The target is the swarming motility protein SwrAA from Bacillus, possibly a single domain of it.

Target sequence: MSKRASALRKERFEDLFHQFKAVDQESNLSNTKIFIGIQQFCLYIANYTSIKEISSIDEQTVEEFFSYLIKEQKRLGVNLTDIKRTILAIQDFTNISSMNYLFDFSLNNTSLWTNLQSSSRF

Starting minibinder: SEEFLVILFAYVKTNFEDLPAEAIKKILEKEKKEYLENLKKNGEAGVEEARSDFDFFIKNFDSIYSFYRERKAAGEDVTAEDILKEIRRLLAAQ

Co-folded model of the target and the binder:
């Protein structure tokens, strides 16, 4: 992998994270855990998508990121609480209204909990 | 079932980790009522099994959550397998 390719991904990451900071009207990024979660999201986008602007982030992107976090929990040092916090924060930053329906963390969403508990870190 | 007990732990940890134990137990009593009513309303099986699991979890909540918090304070990773082992220990001790 060329150094130029990794430098471009770093630049895309930094540009996207700057966009999140620019729209952070409620100082959510002052919470260290949210800060880290949004950085992980920006890094994911820079590495695995062609998205360059926060306004281009859609429901499918967030769904794929959720699956990525679940799969990579150990490597990323994240637990279920971190994942929930990050996903809800992304929703607040991007105003993706349909995400509430997708990310139902109530006990009645048994398929969510069945899928999560076998891979869970606490 | 043991799996449902681990689900109850995951649910509590994920949604209510900042609340004191007594507040969490009150939430669990409400969740128990709603969960069981939903099973009955939808004609689903397992009402008595779920009731028993809720009752066991609530009765043993302080012990289960103390196990978790002590290991986290010691810098340990706590997995679903670790919680399951502790639940099995508590079930065997009854």
């Amino acid at each position: 992998m060329s150094k130029r390719a990794s430098a471009l991904r770093k630049e895309r990451f930094e540009d996207l994270f700057h966009q999140f900071k620019a729209v952070d009207q409620e100082s959510n990024l002052s919470n260290t855990k949210i800060f880290i979660g949004i950085q992980q999201f920006c890094l994911y986008i820079a590495n695995y998508t062609s998205i360059k602007e926060i306004s281009s982030i859609d429901e499918q992107t967030v769904e794929e990121f959720f699956s990525y976090l679940i799969k990579e929990q150990k490597r990323l040092g994240v637990n279920l609480t971190d994942i929930k916090r990050t996903i809800l924060a992304i929703q607040d930053f991007t105003n993706i209204s349909s995400m509430n329906y997708l990310f139902d963390f109530s006990l009645n969403n048994t398929s969510l909990w069945t899928n999560l508990q076998s891979s869970s870190r606490f | 079932s043991e799996e449902f007990l681990v689900i109850l732990f995951a649910y509590v940890k994920t949604n209510f980790e900042d609340l004191p134990a007594e507040a969490i137990k009150k939430i669990l009593e409400k969740e128990k009522k709603e969960y069981l009513e939903n099973l009955k309303k939808n004609g689903e099986a397992g009402v008595e099994e779920a009731r028993s699991d809720f009752d066991f979890f609530i009765k043993n909540f302080d012990s289960i959550y103390s196990f978790y918090r002590e290991r986290k304070a010691a810098g340990e990773d706590v997995t679903a397998e670790d919680i399951l082992k502790e639940i099995r220990r508590l079930l065997a001790a009854q």

All structures and binding effects described here are computed, not measured.

The first mutant combines N15->R and Y35->N. Binder N15, in helix 1, hydrogen-bonds to target K84 and the F105 backbone, while Y35, in helix 2, rests against target L107. Predicted binding worsens, and the starting design remains the incumbent. R15 keeps the backbone bond but brings a positive charge close to K84, and N35 leaves L107. Either repulsion or lost hydrophobic contact could be responsible.

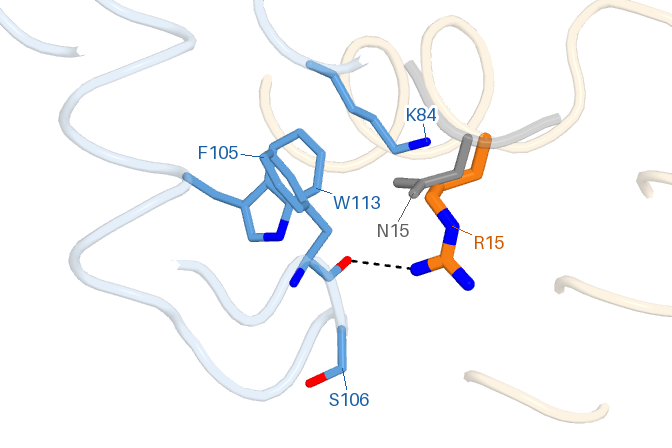
N15->R near target K84 and F105, with the old side chain gray, the new one orange and target residues blue. Dashes in these pictures mark polar contacts in a single prediction; the text goes by what most predictions agree on, which may be fewer bonds.

V6->P alters a helix 1 residue with no steady target contact, and Y11->F alters a ring lying against target S106, L107 and W113. The binder is predicted to bind as before, and neither replacement is kept. P6 only grazes target Q117. F11 preserves the tyrosine's contacts, suggesting that the hydroxyl is dispensable.

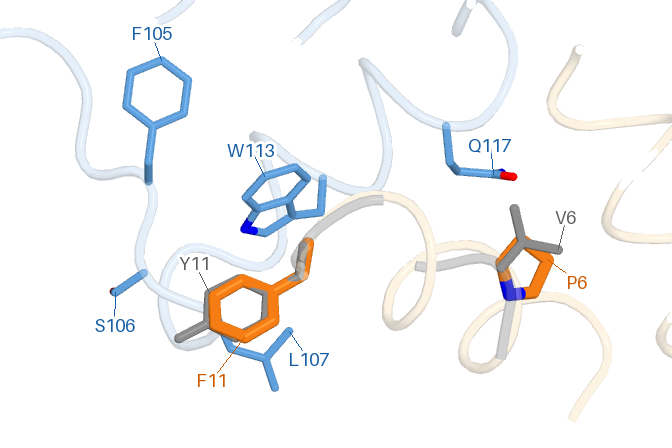
Y11->F and V6->P with target S106, L107, W113 and Q117.

F9->W and K13->E change two helix 1 residues that touch target F122; K13 also hydrogen-bonds to target T81. Of incumbent and mutant, the incumbent is by far the better predicted binder. The mutant has no reliable modelled placement, so contacts cannot distinguish the effect of the larger ring from that of the charge reversal.

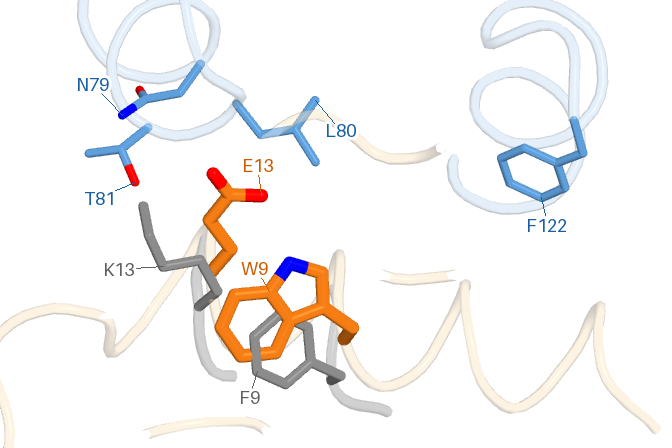
K13->E and F9->W with target T81 and F122.

E17->L replaces a loop residue touching target T81, and K72->R a helix 3 residue bonded to the target F122 backbone. The predicted result is no change, and the incumbent stays. L17 loses its contact and R72 merely brushes F122, so neither original interaction appears essential.

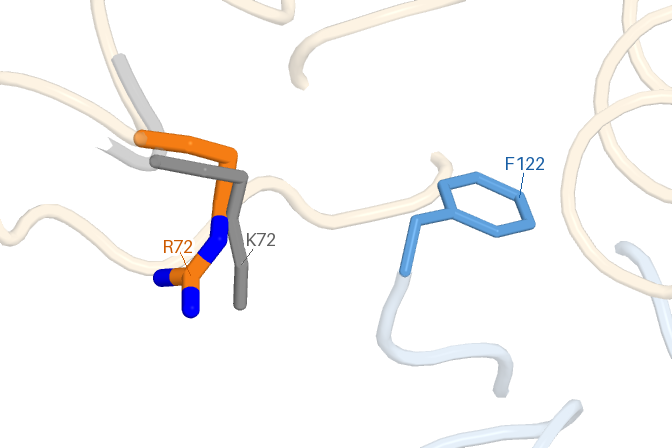
K72->R beside target F122.

The next mutant carries I7->M, in helix 1 against target W113, and K13->A, at the lysine spanning target T81 and F122. Predicted binding improves, and this mutant becomes the incumbent. M7 still meets W113, and A13 keeps F122 while giving up the T81 bonds. Binder T14 gains contact with target L80, and binder Y68 loses a bond to the F122 backbone. Flexible methionine may fit the tryptophan better, or alanine may favor the helix, but their contributions are not separated.

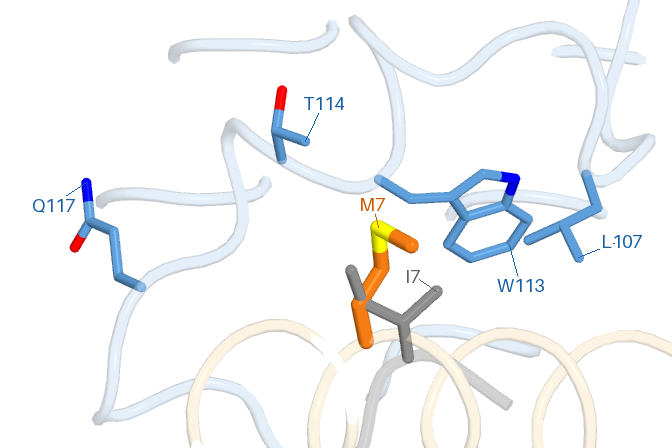
I7->M with target W113 and Q117.

A10->G removes a helix 1 methyl group that touches target W113 and F122, while L19->M alters a loop residue away from the interface. The binder is now expected to bind less readily. G10 makes only faint contact with the two rings, and M19 makes no steady contact. Lost packing and glycine's weak helix preference are plausible causes.

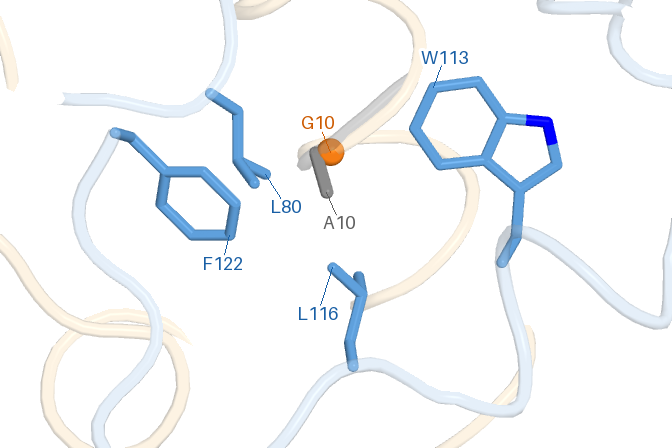
A10->G among target L80, W113, L116 and F122.

Y68->V and K72->L both lie in helix 3, where Y68 touches target F122 and K72 bonds to its backbone. The better predicted binder is the incumbent. Neither new side chain reaches the target, and binder E81 loses a backbone bond to target S118. Because losing the K72 bond was tolerated earlier, removal of the Y68 ring is the likelier cause.

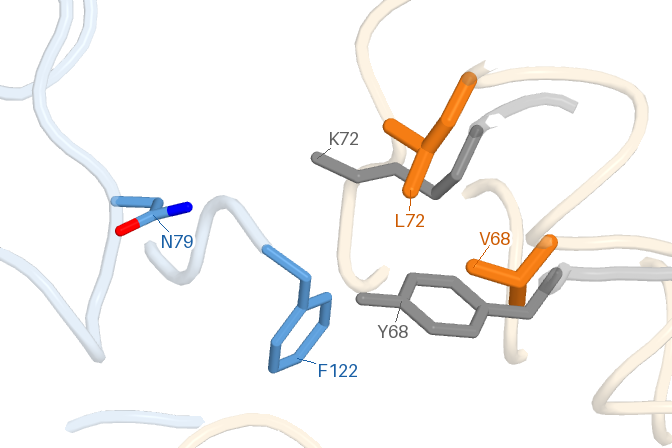
K72->L and Y68->V near target N79 and F122.

A10->I and Y11->I replace neighbors that between them touch target S106, L107, W113 and F122. The prediction is a large loss, with no dependable bound arrangement. Isoleucine might crowd the space at position 10 or poorly replace the flat ring at 11, but there are no contacts to test either idea.

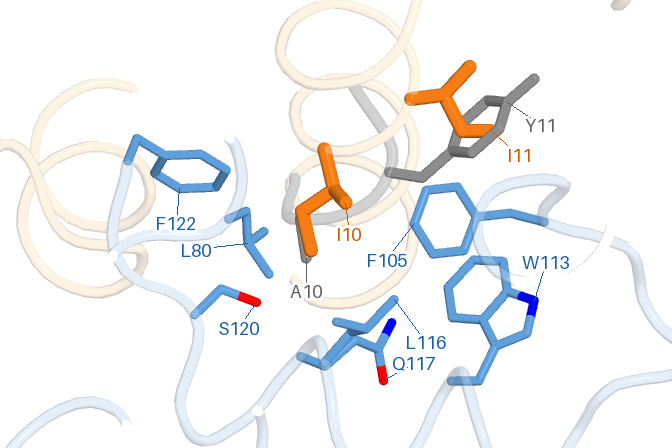
A10->I and Y11->I with target F105, W113 and F122.

A13->K restores the lysine beside target F122. It comes with A80->V in helix 4, where the alanine touches target S118 and F122 and shares a backbone bond with S120. Modelled binding worsens. K13 regains a hydrogen bond to target T81, and V80 keeps the alanine's contacts, so no missing interaction explains the decline. Both positions may prefer smaller side chains.

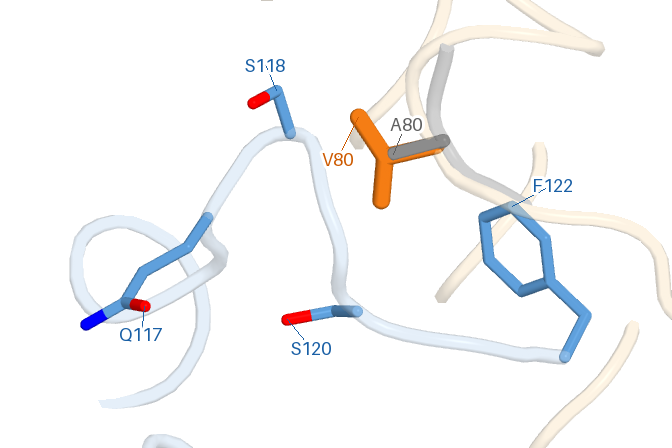
A80->V with target S118, S120 and F122.

Y11->R and F54->H change two rings that meet target L107, the second from helix 3. The binder is predicted to bind far less readily. R11 forms a salt bridge with target D104 but abandons S106, L107 and W113, and H54 scarcely reaches L107. The ion pair apparently cannot make up for uncovering this hydrophobic surface.

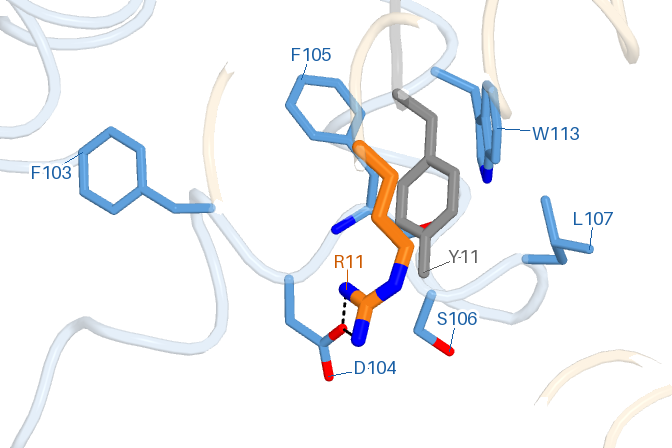
Y11->R with target D104, L107 and W113.

T14->N replaces a helix 1 residue nestled against target L80, K84 and W113, and D77->S removes a loop residue's salt bridge to target R121. The incumbent is the better predicted binder by a wide margin. The mutant cannot be placed with confidence, leaving open whether greater polarity at 14 or the missing charge at 77 matters more.

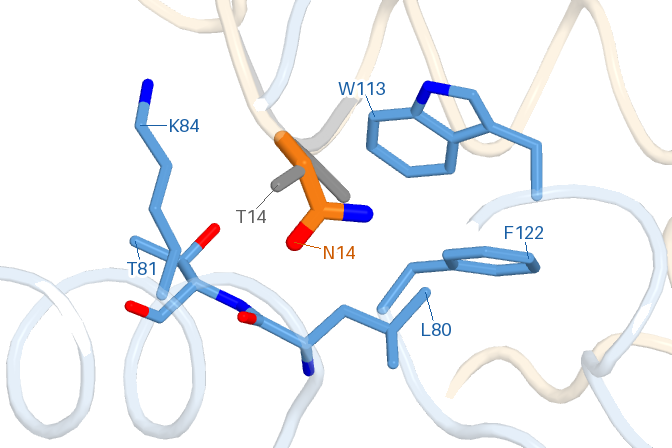
T14->N, laid onto the earlier design's pose, with target L80, K84 and W113.

N15->F replaces the hydrogen-bonding partner of target K84 and F105, while Y68->I replaces a ring beside target F122. The computed outcome is a large loss, and the bound position is uncertain. Phenylalanine cannot make the asparagine's side-chain bonds, and isoleucine has less reach than tyrosine, though neither explanation can be confirmed.

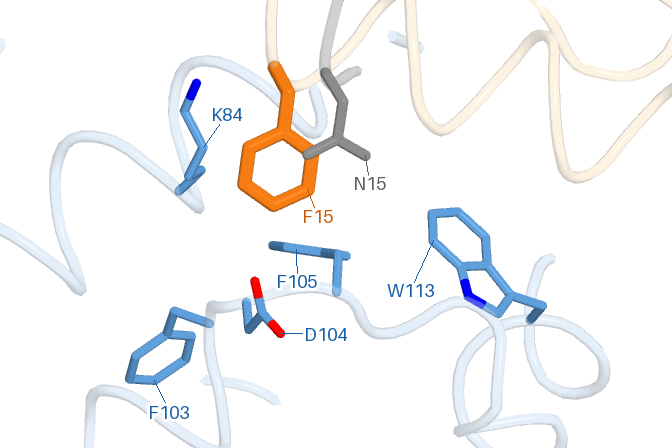
N15->F with target K84, D104 and F105.

Y11->L changes the ring against target S106, L107 and W113, and D77->E lengthens the partner of target R121. Predicted binding worsens. E77 maintains the salt bridge, but L11 retains only L107, and binder T14 loses W113. Hydrophobicity alone therefore seems insufficient at position 11.

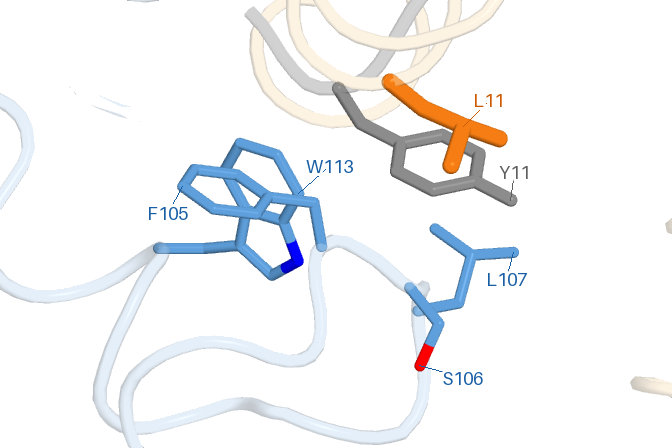
Y11->L with target S106, L107 and W113.

F9->Y adds a hydroxyl beside target F122, and E81->D shortens a helix 4 residue whose backbone bonds to target S118. The binder is expected to bind less readily. Y9 still touches F122, whereas D81 loses its contact. Aspartate's lower helix preference may contribute, as may the extra bulk at position 9.

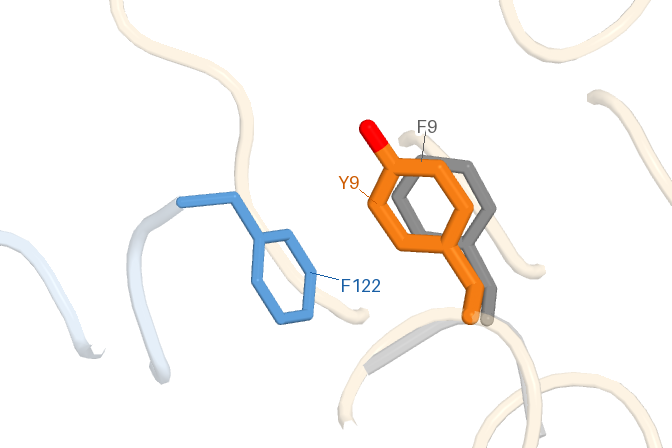
F9->Y beside target F122.

T14->L and A80->F enlarge residues that touch, respectively, target L80, K84 and W113, and target S118, S120 and F122. The prediction strongly favors the incumbent. L14 trades K84 for F105, and both F80 and binder A13 lose F122. The added bulk probably disturbs the seating of that terminal phenylalanine.

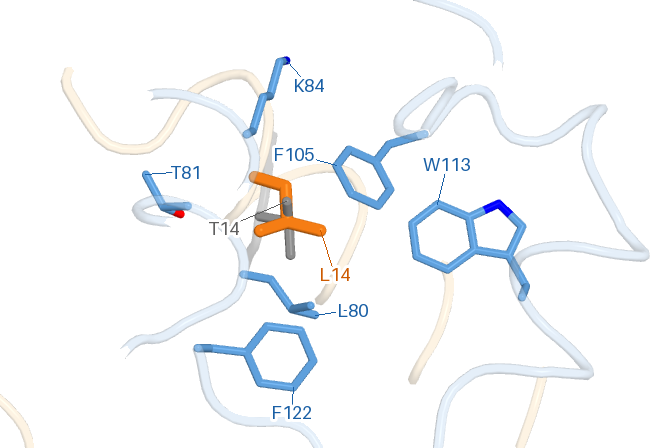
T14->L with target L80, K84, F105 and W113.

Y11->T and F54->N put small polar residues in place of two rings flanking target L107. The predicted effect is a large loss. T11 touches only target F105, N54 is nearly clear of L107, and binder T14 loses W113. Although binder F4 picks up L107, it seems a poor substitute for the two rings.

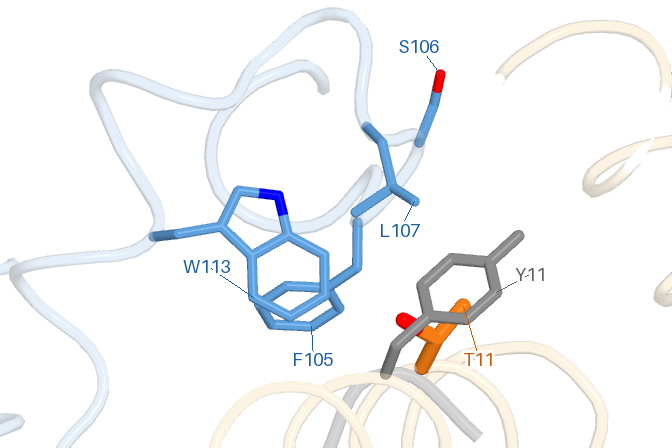
Y11->T with target F105, L107 and W113.

F9->M and A80->S alter two residues touching target F122, the alanine also meeting target S118 and S120. Predicted binding improves, and the mutant becomes the incumbent. M9 keeps F122. S80 also retains it, hydrogen-bonds to the target Q117 backbone and moves its own backbone bond to S119. Binder E3 and M7 gain contacts with Q117, while binder N15 and E81 lose their bonds to target F105 and S118. A small hydroxyl plausibly suits the exposed backbone here, although the flexible methionine may share the credit.

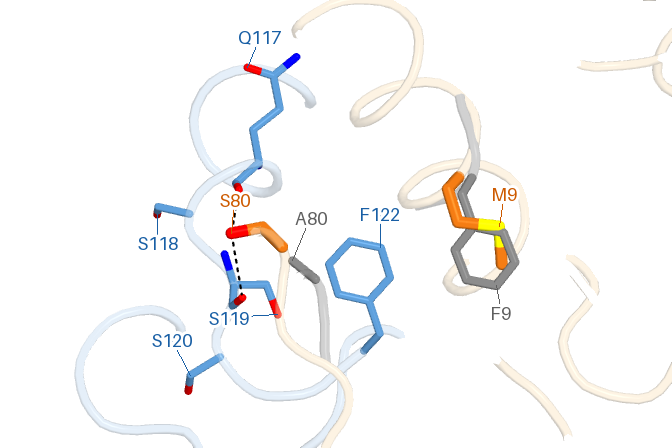
A80->S and F9->M with target Q117, S119 and F122.

This mutant is the best design overall. It carries I7->M, F9->M, K13->A and A80->S, has a confidently modelled interface and is predicted to bind far better than the starting design.

Final sequence: SEEFLVMLMAYVATNFEDLPAEAIKKILEKEKKEYLENLKKNGEAGVEEARSDFDFFIKNFDSIYSFYRERKAAGEDVTSEDILKEIRRLLAAQ

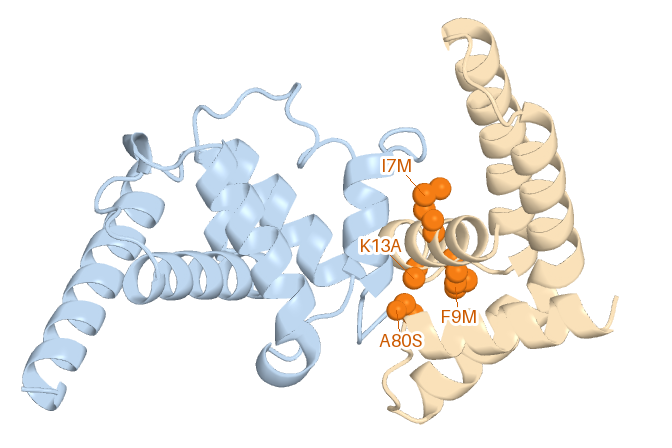
The final complex, with the target pale blue, the binder pale orange and side chains that differ from the start as orange spheres.

The predictions favor a binder that covers two hydrophobic sites, though paired replacements make the preferences at individual positions inferences. Target L107 and W113 call for tyrosine or phenylalanine at binder position 11, supported by M7, L8, Y35 and F54. Target F122 is best enclosed by methionine at 9, alanines at 10 and 13, the Y68 ring and I83, with serine at 80 bonding to the nearby target backbone. Around these sites, the favored design keeps threonine at 14, a neutral hydrogen-bonding residue at 15 facing target K84, and an acid at 77 facing target R121.

The changes to avoid are nonaromatic residues at 11, polar replacements at 54, shorter side chains at 68, larger rings at 9, glycine at 10, added bulk at 10, 13, 14 or 80, and positive charge next to target K84.